Target, a bacterial cupin domain protein: MPKAPAFVVAHLPDLPGTPCPCGTARRAFAEVESFPATVHLTEIAATAKVHYHKTLTETYVVQECDDDAFIELDGQAHPVRPGTAILISPGTRHRAVGKMKVIIFCTPKFDPNDEWFD

Starting design, a 73-residue minibinder: NALLLNRDLGNYSPEQKREIRRLERKIEKLQDFIIALVRDMWKNGGSERQEEIAAEAKERLAELDEELRKVLQ

Co-folded model of the target and the binder:
Amino acid sequence: MPKAPAFVVAHLPDLPGTPCPCGTARRAFAEVESFPATVHLTEIAATAKVHYHKTLTETYVVQECDDDAFIELDGQAHPVRPGTAILISPGTRHRAVGKMKVIIFCTPKFDPNDEWFD
Amino acid sequence: NALLLNRDLGNYSPEQKREIRRLERKIEKLQDFIIALVRDMWKNGGSERQEEIAAEAKERLAELDEELRKVLQ
Repeated sequence: MPKAPAFVVAHLPDLPGTPCPCGTARRAFAEVESFPATVHLTEIAATAKVHYHKTLTETYVVQECDDDAFIELDGQAHPVRPGTAILISPGTRHRAVGKMKVIIFCTPKFDPNDEWFD
Repeated sequence: NALLLNRDLGNYSPEQKREIRRLERKIEKLQDFIIALVRDMWKNGGSERQEEIAAEAKERLAELDEELRKVLQ
């Protein structure tokens, strides 16, 4: 079994951007086998379609956002500001509305196939 | 699945309601196109051309979002 590294350092803004439906994601630590999660910097440029995950839990930490931005959670609008943290369990219908930059802690590791729509 | 969160459409004229529905249809179609394209790029390794198309589509989606926001205001 590979041993866990003592540490791994990434500067998220410098990572390659990966297209996602509403913007661009920069994902760290996918290759760190011993770490059960991924850490993302996601820039949302257009309003997302409401979706949910069957397995993934996402924790959002808002870094930047427009004044009227919010996160919709199971049909309820929740205004956000820098520093807002949101734990989103599997099954919760959600989307970002408005422009924002969000750190997303995704556990287990990100799986692009775990995105479902009603 | 429109952007009509918590909105009482009773406050809009028939003309405004038609415009809202028109924009919602455009937005949904474009969102579905982008989702399908991004999924294909994830599955097959994405080309530079596909990245350009996705970026253009997202820019257009952002324009539609703004247009709808103005009608809803």

The site consists mostly of target loops: a proline-rich stretch from T18 to G23, a segment containing A46, T47 and K49, and a patch from F110 to F117. Two binder helices lie against these loops, while L5, in a binder loop, reaches target F70 and E72.

All structures and binding outcomes here are computed predictions, not measurements. Each trial alters the best design so far, called the reference, and is compared with it. Changes always refer to binder positions.

## Trial 1: Position 6

Binder N6, in the loop, only grazes target G75 and A77. Is N to P at position 6 predicted to strengthen or weaken binding?

Result: Neither; predicted binding stays about the same, and the starting design remains the reference. The proline makes no lasting target contact, suggesting that this position contributes little.

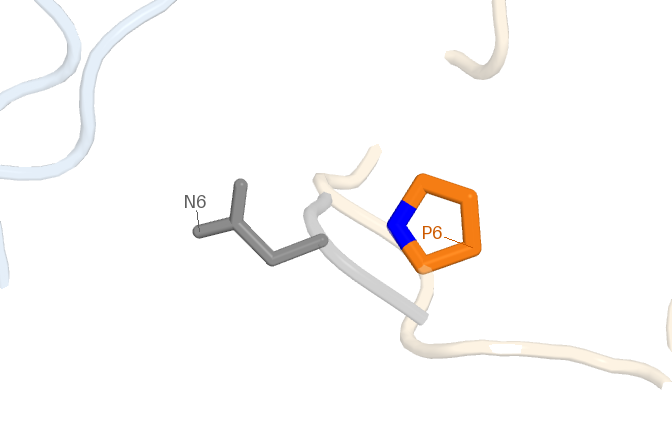
N to P at position 6, with the old binder laid onto the new pose; close-ups show old side chains gray, new ones orange and target residues blue, though none is near enough here. The close-ups each come from a single predicted structure, whose polar contacts are dashed; the text follows the consensus of the predictions, so the two can differ.

## Trial 2: Position 31

Binder Q31, in the first helix, hydrogen-bonds to the backbone of target T47 and rests against K49. Would you expect Q to L at position 31 to destabilise the complex?

Result: Yes, the complex is likely destabilised, and the change is dropped. Leucine still touches target K49, but its side chain cannot hydrogen-bond. Binder D65 also loses its hold on target T47, so the glutamine probably helps seat both helices on this loop.

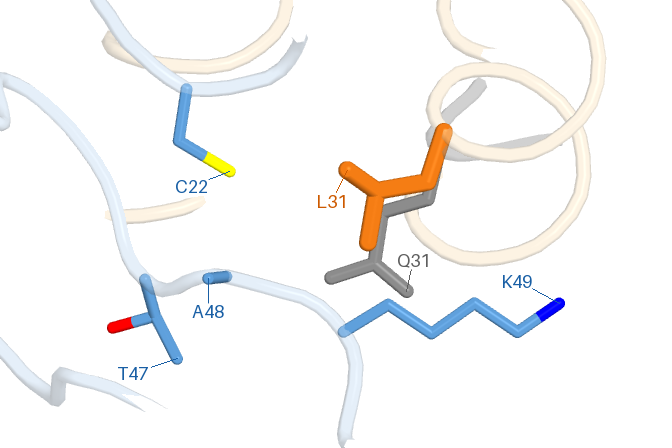
Q to L at position 31, with target C22, T47, A48 and K49.

## Trial 3: Positions 61 and 65

In the second helix, binder L61 touches target A46, while binder D65 sits against target T47 and hydrogen-bonds to its backbone. How do L to M at position 61 and D to L at position 65 affect the bound state?

Result: It is predicted to be greatly destabilised, and the reference stands. No reliable pose emerges. Leucine cannot replace the aspartate's hydrogen bond, a plausible cost, although the methionine may contribute too.

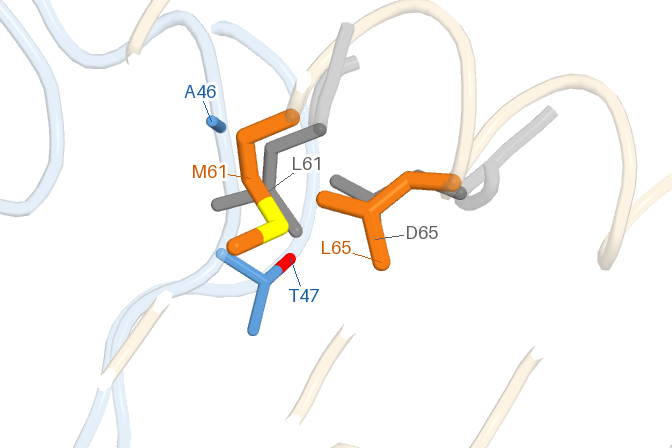
L to M at position 61 and D to L at position 65, with target A46 and T47.

## Trial 4: Positions 31 and 41

Binder Q31 contacts target T47 and K49, while binder M41, further along the first helix, just brushes target P19. Good or bad for binding: Q to R at position 31 with M to N at position 41?

Result: Very bad, by prediction, and neither is kept. The binder cannot be placed with confidence. Arginine would bring a positive charge near target K49, which may be unfavourable, but the two changes cannot be separated.

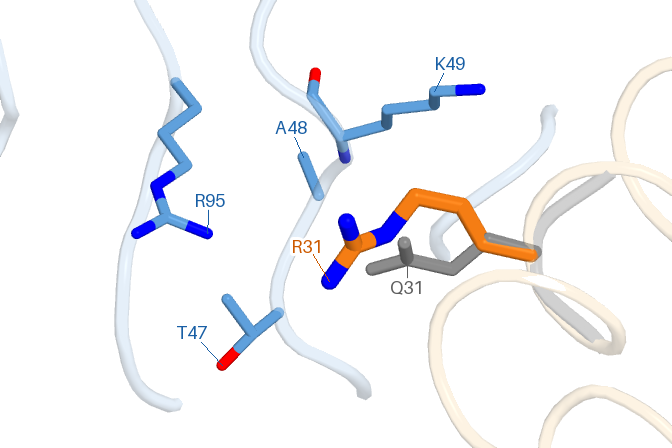
Q to R at position 31, laid onto the earlier pose, with target T47, A48, K49 and R95.

## Trial 5: Positions 32 and 38

In the first helix, binder D32 forms a salt bridge with target K49, and binder V38 nestles against target P19, C20 and P21. What follows from D to W at position 32 with V to L at position 38?

Result: Decline, in predicted binding; the reference stands. Tryptophan lies against target K49 and F117, and leucine keeps the valine's partners. Binder E28 takes over the salt bridge, but binder W42 loses target T18 and R27, and binder D65 sits less closely against target T47. The added bulk may disturb the surrounding fit.

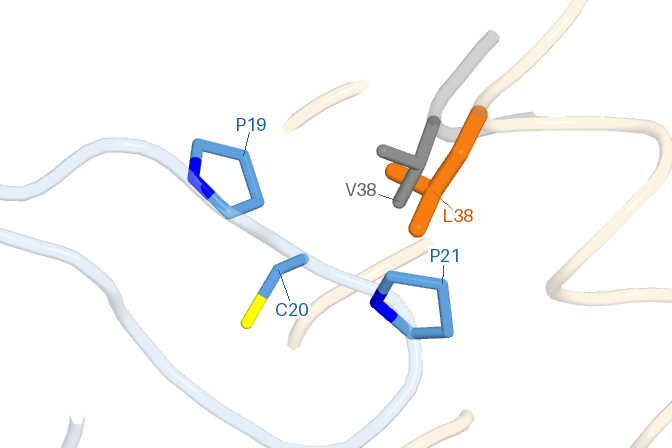
V to L at position 38, with target P19, C20 and P21.

## Trial 6: Positions 5 and 39

Binder L5 touches target F70 and E72, and binder R39, in the first helix, hydrogen-bonds to the backbone of target E115. Is L to N at position 5 with R to N at position 39 predicted to strengthen or weaken binding?

Result: Predicted to weaken it, so both are dropped. The pose is uncertain. Asparagine may be too polar to replace the leucine, too short to replace the arginine, or both.

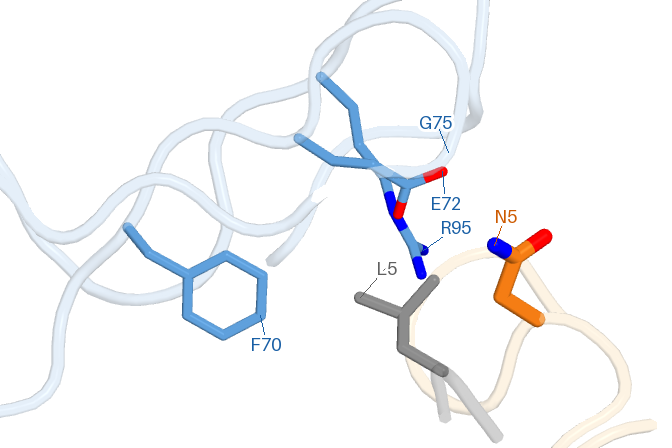
L to N at position 5, laid onto the earlier pose, with target F70, E72, G75 and R95.

## Trial 7: Positions 65 and 69

Binder D65 bonds to the backbone of target T47, and binder R69, one helical turn away, makes only glancing contact with target D68. Would you expect D to E at position 65 with R to K at position 69 to destabilise the complex?

Result: No, stability likely stays about the same, and the reference is unchanged. Glutamate keeps the backbone bond and adds another hydrogen bond to target T47, while lysine forms a salt bridge with target D68. Both changes preserve charge, which may explain why they are tolerated, but the extra contacts bring no clear gain.

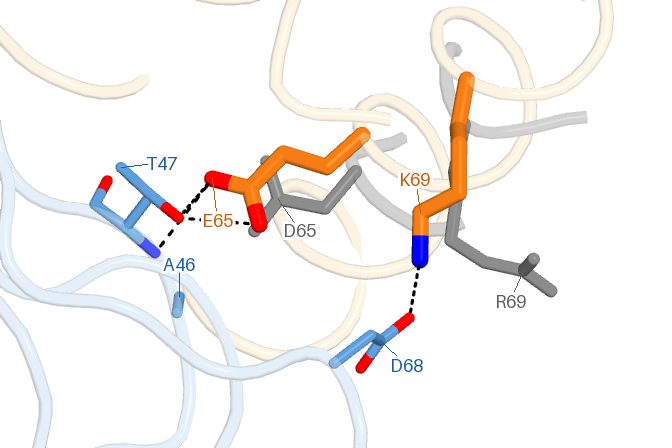
D to E at position 65 and R to K at position 69, with target A46, T47 and D68.

## Trial 8: Positions 65 and 69 again

The reference still has D65 bonded to target T47 and R69 near target D68. How would you characterise the impact of D to K at position 65 and R to Y at position 69 on the bound state?

Result: It is strongly destabilised in the model, with no dependable pose, and both are discarded. Unlike aspartate or glutamate, a charged lysine side chain cannot accept a hydrogen bond. That may be the cause, though the tyrosine could also matter.

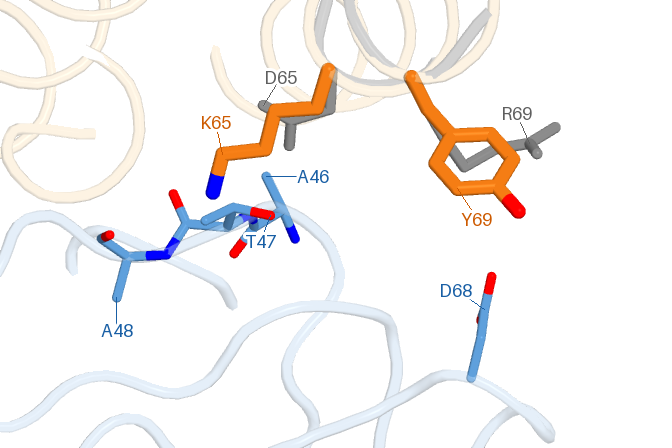
D to K at position 65 and R to Y at position 69, laid onto the earlier pose, with target A46, T47, A48 and D68.

## Trial 9: Position 38

Binder V38 covers target P19, C20 and P21. Good or bad for binding: V to G at position 38?

Result: Bad for predicted binding, so valine stays. Glycine only skims target T18 and P19. Despite some new contacts nearby, binder I35 loses target K49, and binder K58 loses its backbone bonds to target C20 and G23. Removing the side chain probably leaves a gap, and glycine may also loosen the helix.

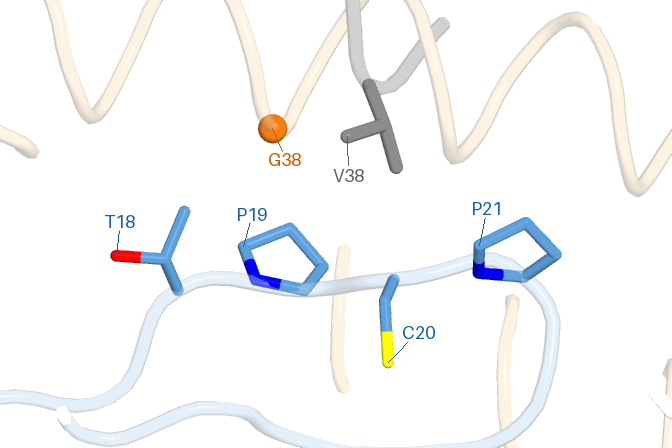
V to G at position 38, with target T18, P19, C20 and P21.

## Trial 10: Positions 34 and 62

Binder I34, in the first helix, leans on target P21, and binder A62, in the second, scarcely reaches target A45 and A46. What is the binding consequence of I to V at position 34 with A to F at position 62?

Result: Decline, predicted to be large; neither is kept. With no trustworthy pose, the cause is uncertain. Phenylalanine may not fit where alanine did, and valine may cover target P21 less well.

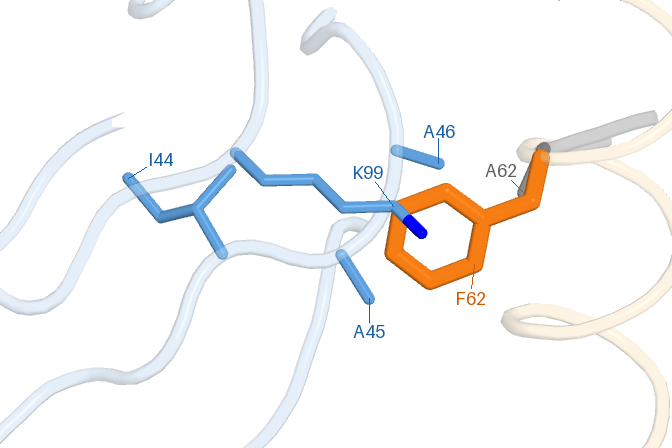
A to F at position 62, laid onto the earlier pose, with target I44, A45, A46 and K99.

## Trial 11: Position 58

Binder K58, in the second helix, hydrogen-bonds to the backbone of target C20 and G23 and lies against P21. Is K to Q at position 58 predicted to strengthen or weaken binding?

Result: Predicted to strengthen it, and this variant becomes the reference. Glutamine keeps both backbone bonds and now rests on target G23. A shorter, uncharged side chain probably costs less to bury against this loop.

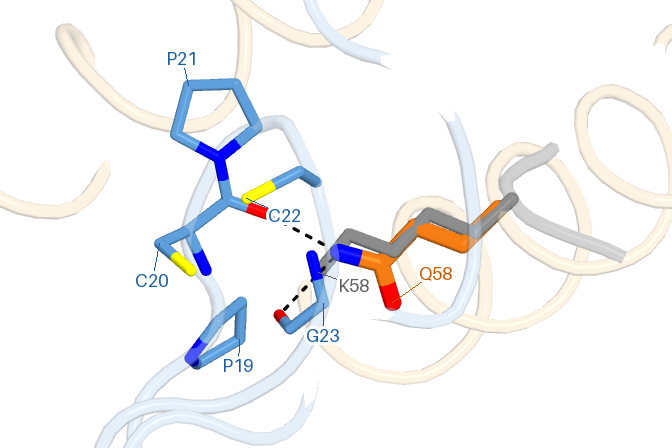
K to Q at position 58, with target P19 through G23.

## Trial 12: Positions 35 and 55

Binder I35, in the first helix, touches target P21, K49 and F117, while binder A55, in the second, has no consistent target contact. Would you expect I to Q at position 35 with A to R at position 55 to destabilise the complex?

Result: No, it is likely stabilised, and both changes enter the reference. Glutamine stays against target F117 and hydrogen-bonds to E115, while arginine finds no steady partner. Binder E51 gains contact with target P19, and binder W42 loses target T18. The new hydrogen bond may help, but neither change is tested alone.

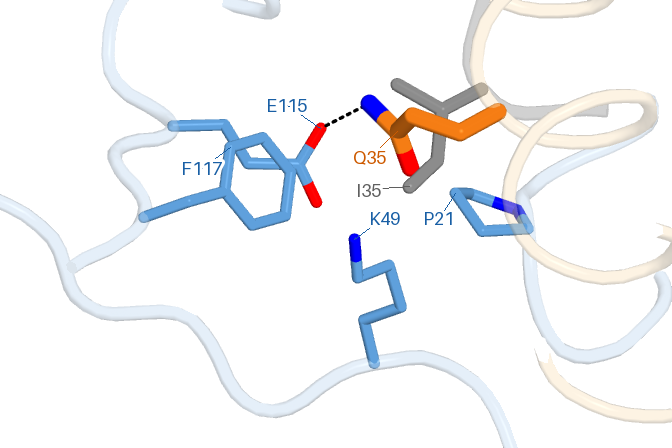
I to Q at position 35, with target P21, K49, E115 and F117.

## Trial 13: Positions 5 and 61

Binder L5 now lies against target E72, G75, Q76 and A77, and binder L61 against target A46. What do L to T at position 5 and L to F at position 61 do to the bound state?

Result: It is predicted to be severely destabilised, so both leucines stay. The model settles on no clear pose. A rigid ring may crowd target A46, and threonine offers less nonpolar surface than leucine.

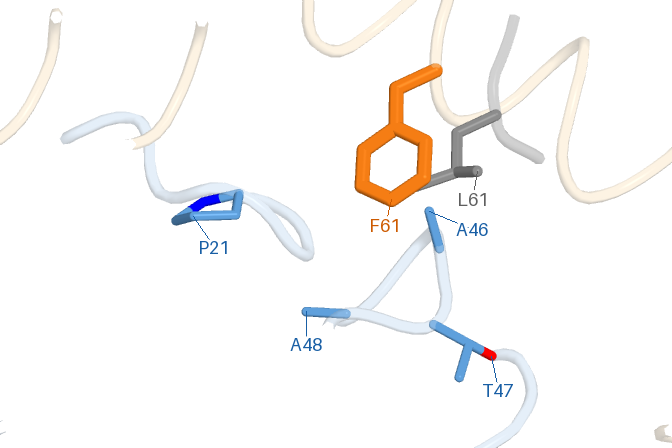
L to F at position 61, with target P21, A46, T47 and A48.

## Trial 14: Positions 31 and 58

Binder Q31 bonds to the target backbone at T47, and binder Q58 does so at C20 and G23. Good or bad for binding: Q to L at position 31 with Q to F at position 58?

Result: Predicted to be very bad, with no reliable pose; the reference stands. This leucine was already unfavourable alone in trial 2, and phenylalanine may be too bulky for the space beside target G23.

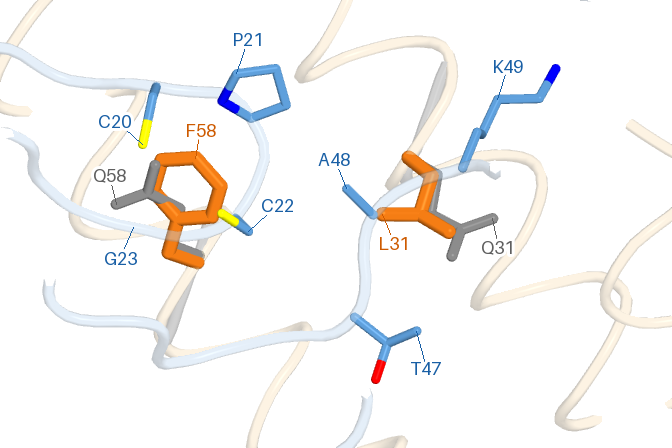
Q to L at position 31 and Q to F at position 58, laid onto the earlier pose, with target C20 through G23 and T47 through K49.

## Trial 15: Positions 58 and 61

Binder Q58 bonds to target C20 and G23, and binder L61 meets target A46. What verdict describes the effect of Q to M at position 58 with L to A at position 61?

Result: Decline, in computed binding, and both are dropped. Methionine touches target G23 without the hydrogen bonds, alanine hardly reaches target A46, and binder E51 loses target P19. Thinner packing at position 61 is a plausible cause, though it is not isolated.

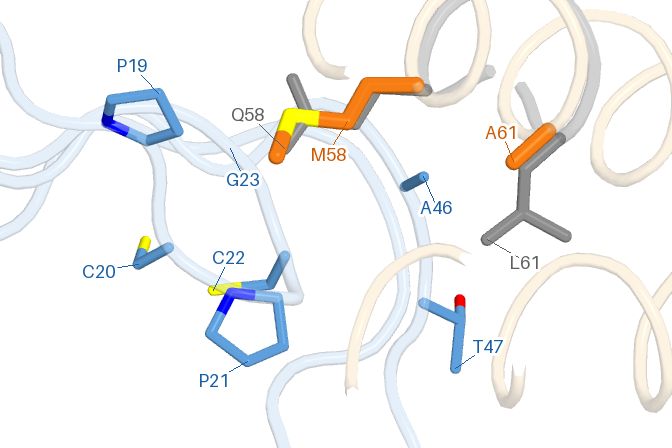
Q to M at position 58 and L to A at position 61, with target P19 through G23, A46 and T47.

## Trial 16: Positions 42 and 61

Binder W42, in the first helix, spans target C20, P21, F110 and P112, while binder L61 touches target A46. Is W to Y at position 42 with L to S at position 61 predicted to strengthen or weaken binding?

Result: Predicted to weaken it; neither is kept. Tyrosine retains only target P112, and serine grazes target P21 and A46. The pose shifts: binder Q31 trades target K49 for P21, and binder L3 gains a backbone hydrogen bond to target R95. Losing the leucine may let the binder slide, although both changes could contribute.

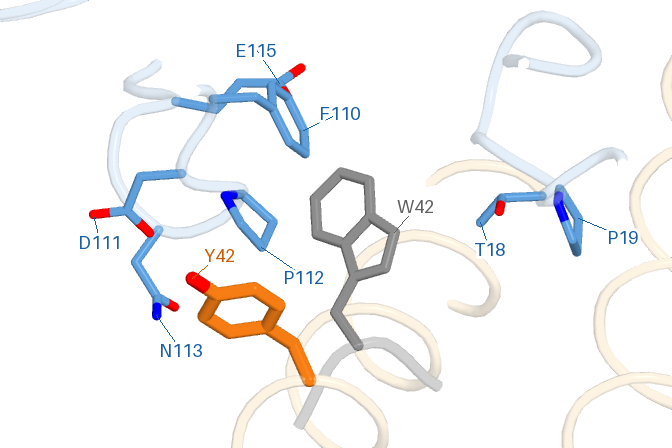
W to Y at position 42, with target T18, P19, F110 through N113, and E115.

## Trial 17: Positions 32 and 69

In the current reference, binder D32 and R69 form salt bridges with target K49 and D68, respectively. Would you expect D to Q at position 32 with R to H at position 69 to destabilise the complex?

Result: Yes, it is likely destabilised, and the reference holds. Each new residue only brushes the old partner. Glutamine is neutral and histidine mostly so, making the loss of one or both charge pairs a likely reason.

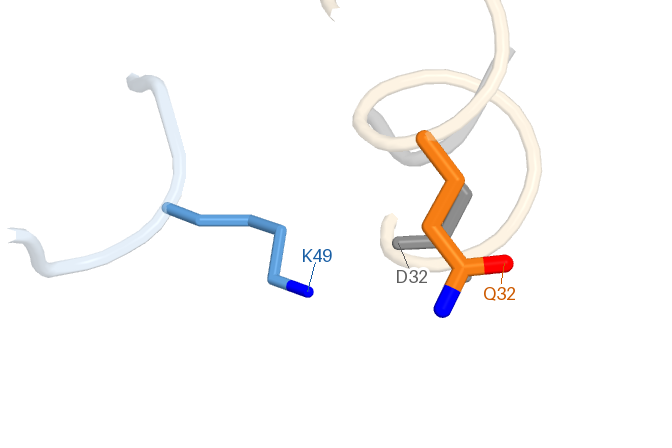
D to Q at position 32, with target K49.

## Trial 18: Positions 42 and 58

Binder W42 covers target C20, P21, F110 and P112, and binder Q58 bonds to the backbone of target C20 and G23. How would you characterise the impact of W to Q at position 42 and Q to I at position 58 on the bound state?

Result: It is predicted to be stabilised, and this variant becomes the reference. Glutamine touches only target P112, and isoleucine only target G23. However, binder V38 gains target P21, while binder R55 hydrogen-bonds to the backbone of target G17 and lies against P19. The pair may let the helices settle more closely around this loop, outweighing the lost contacts.

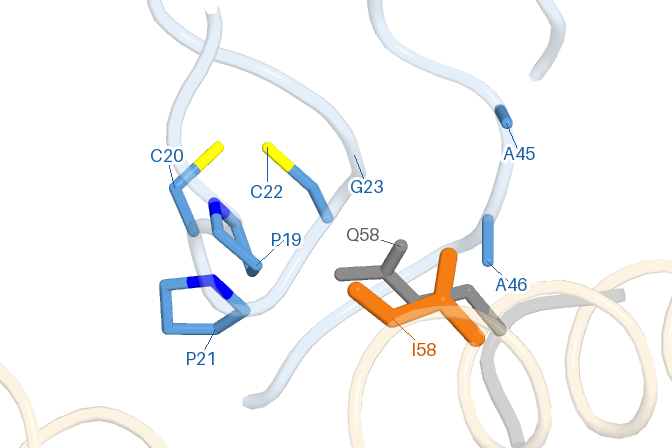
Q to I at position 58, with target P19 through G23, A45 and A46.

## The best design

The design from trial 18 is the best overall and is predicted to bind far better than the start. It carries I to Q at position 35, W to Q at position 42, A to R at position 55 and K to I at position 58.

Final sequence: NALLLNRDLGNYSPEQKREIRRLERKIEKLQDFIQALVRDMQKNGGSERQEEIAREAIERLAELDEELRKVLQ

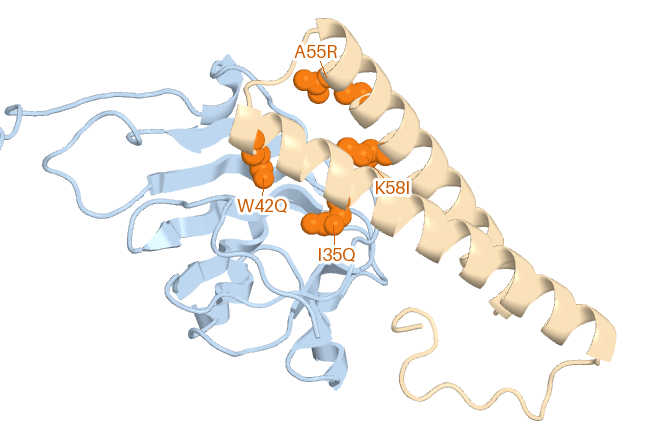
The whole final complex, with the target pale blue, the binder pale orange and side chains that differ from the start as orange spheres.

## What this target wants

At the target's T47 backbone, the predictions favour hydrogen-bonding partners: glutamine at binder position 31 and aspartate or glutamate at 65. They also favour complementary charges, with aspartate at 32 facing target K49 and arginine or lysine at 69 facing target D68.

Around the proline-rich loop, they favour a close fit from medium-sized nonpolar residues, with binder I34 and V38 against the prolines. Binder position 58 does well uncharged, as glutamine or, alongside Q42, as isoleucine, so its hydrogen bonds appear dispensable. So does the tryptophan at 42.

Binder L61 covers target A46, and every replacement is predicted to fare worse, though always with a second change. Binder L5 against target E72 and A77, Q35 against target F117, and R39 and R55 bonded to target backbone round out the modelled interface.

The predictions argue most directly against leucine at binder position 31 and glycine at 38. Paired changes also suggest avoiding positive charge at 31 or 65, leucine at 65, phenylalanine at 58, 61 or 62, and small side chains at 5 or 61.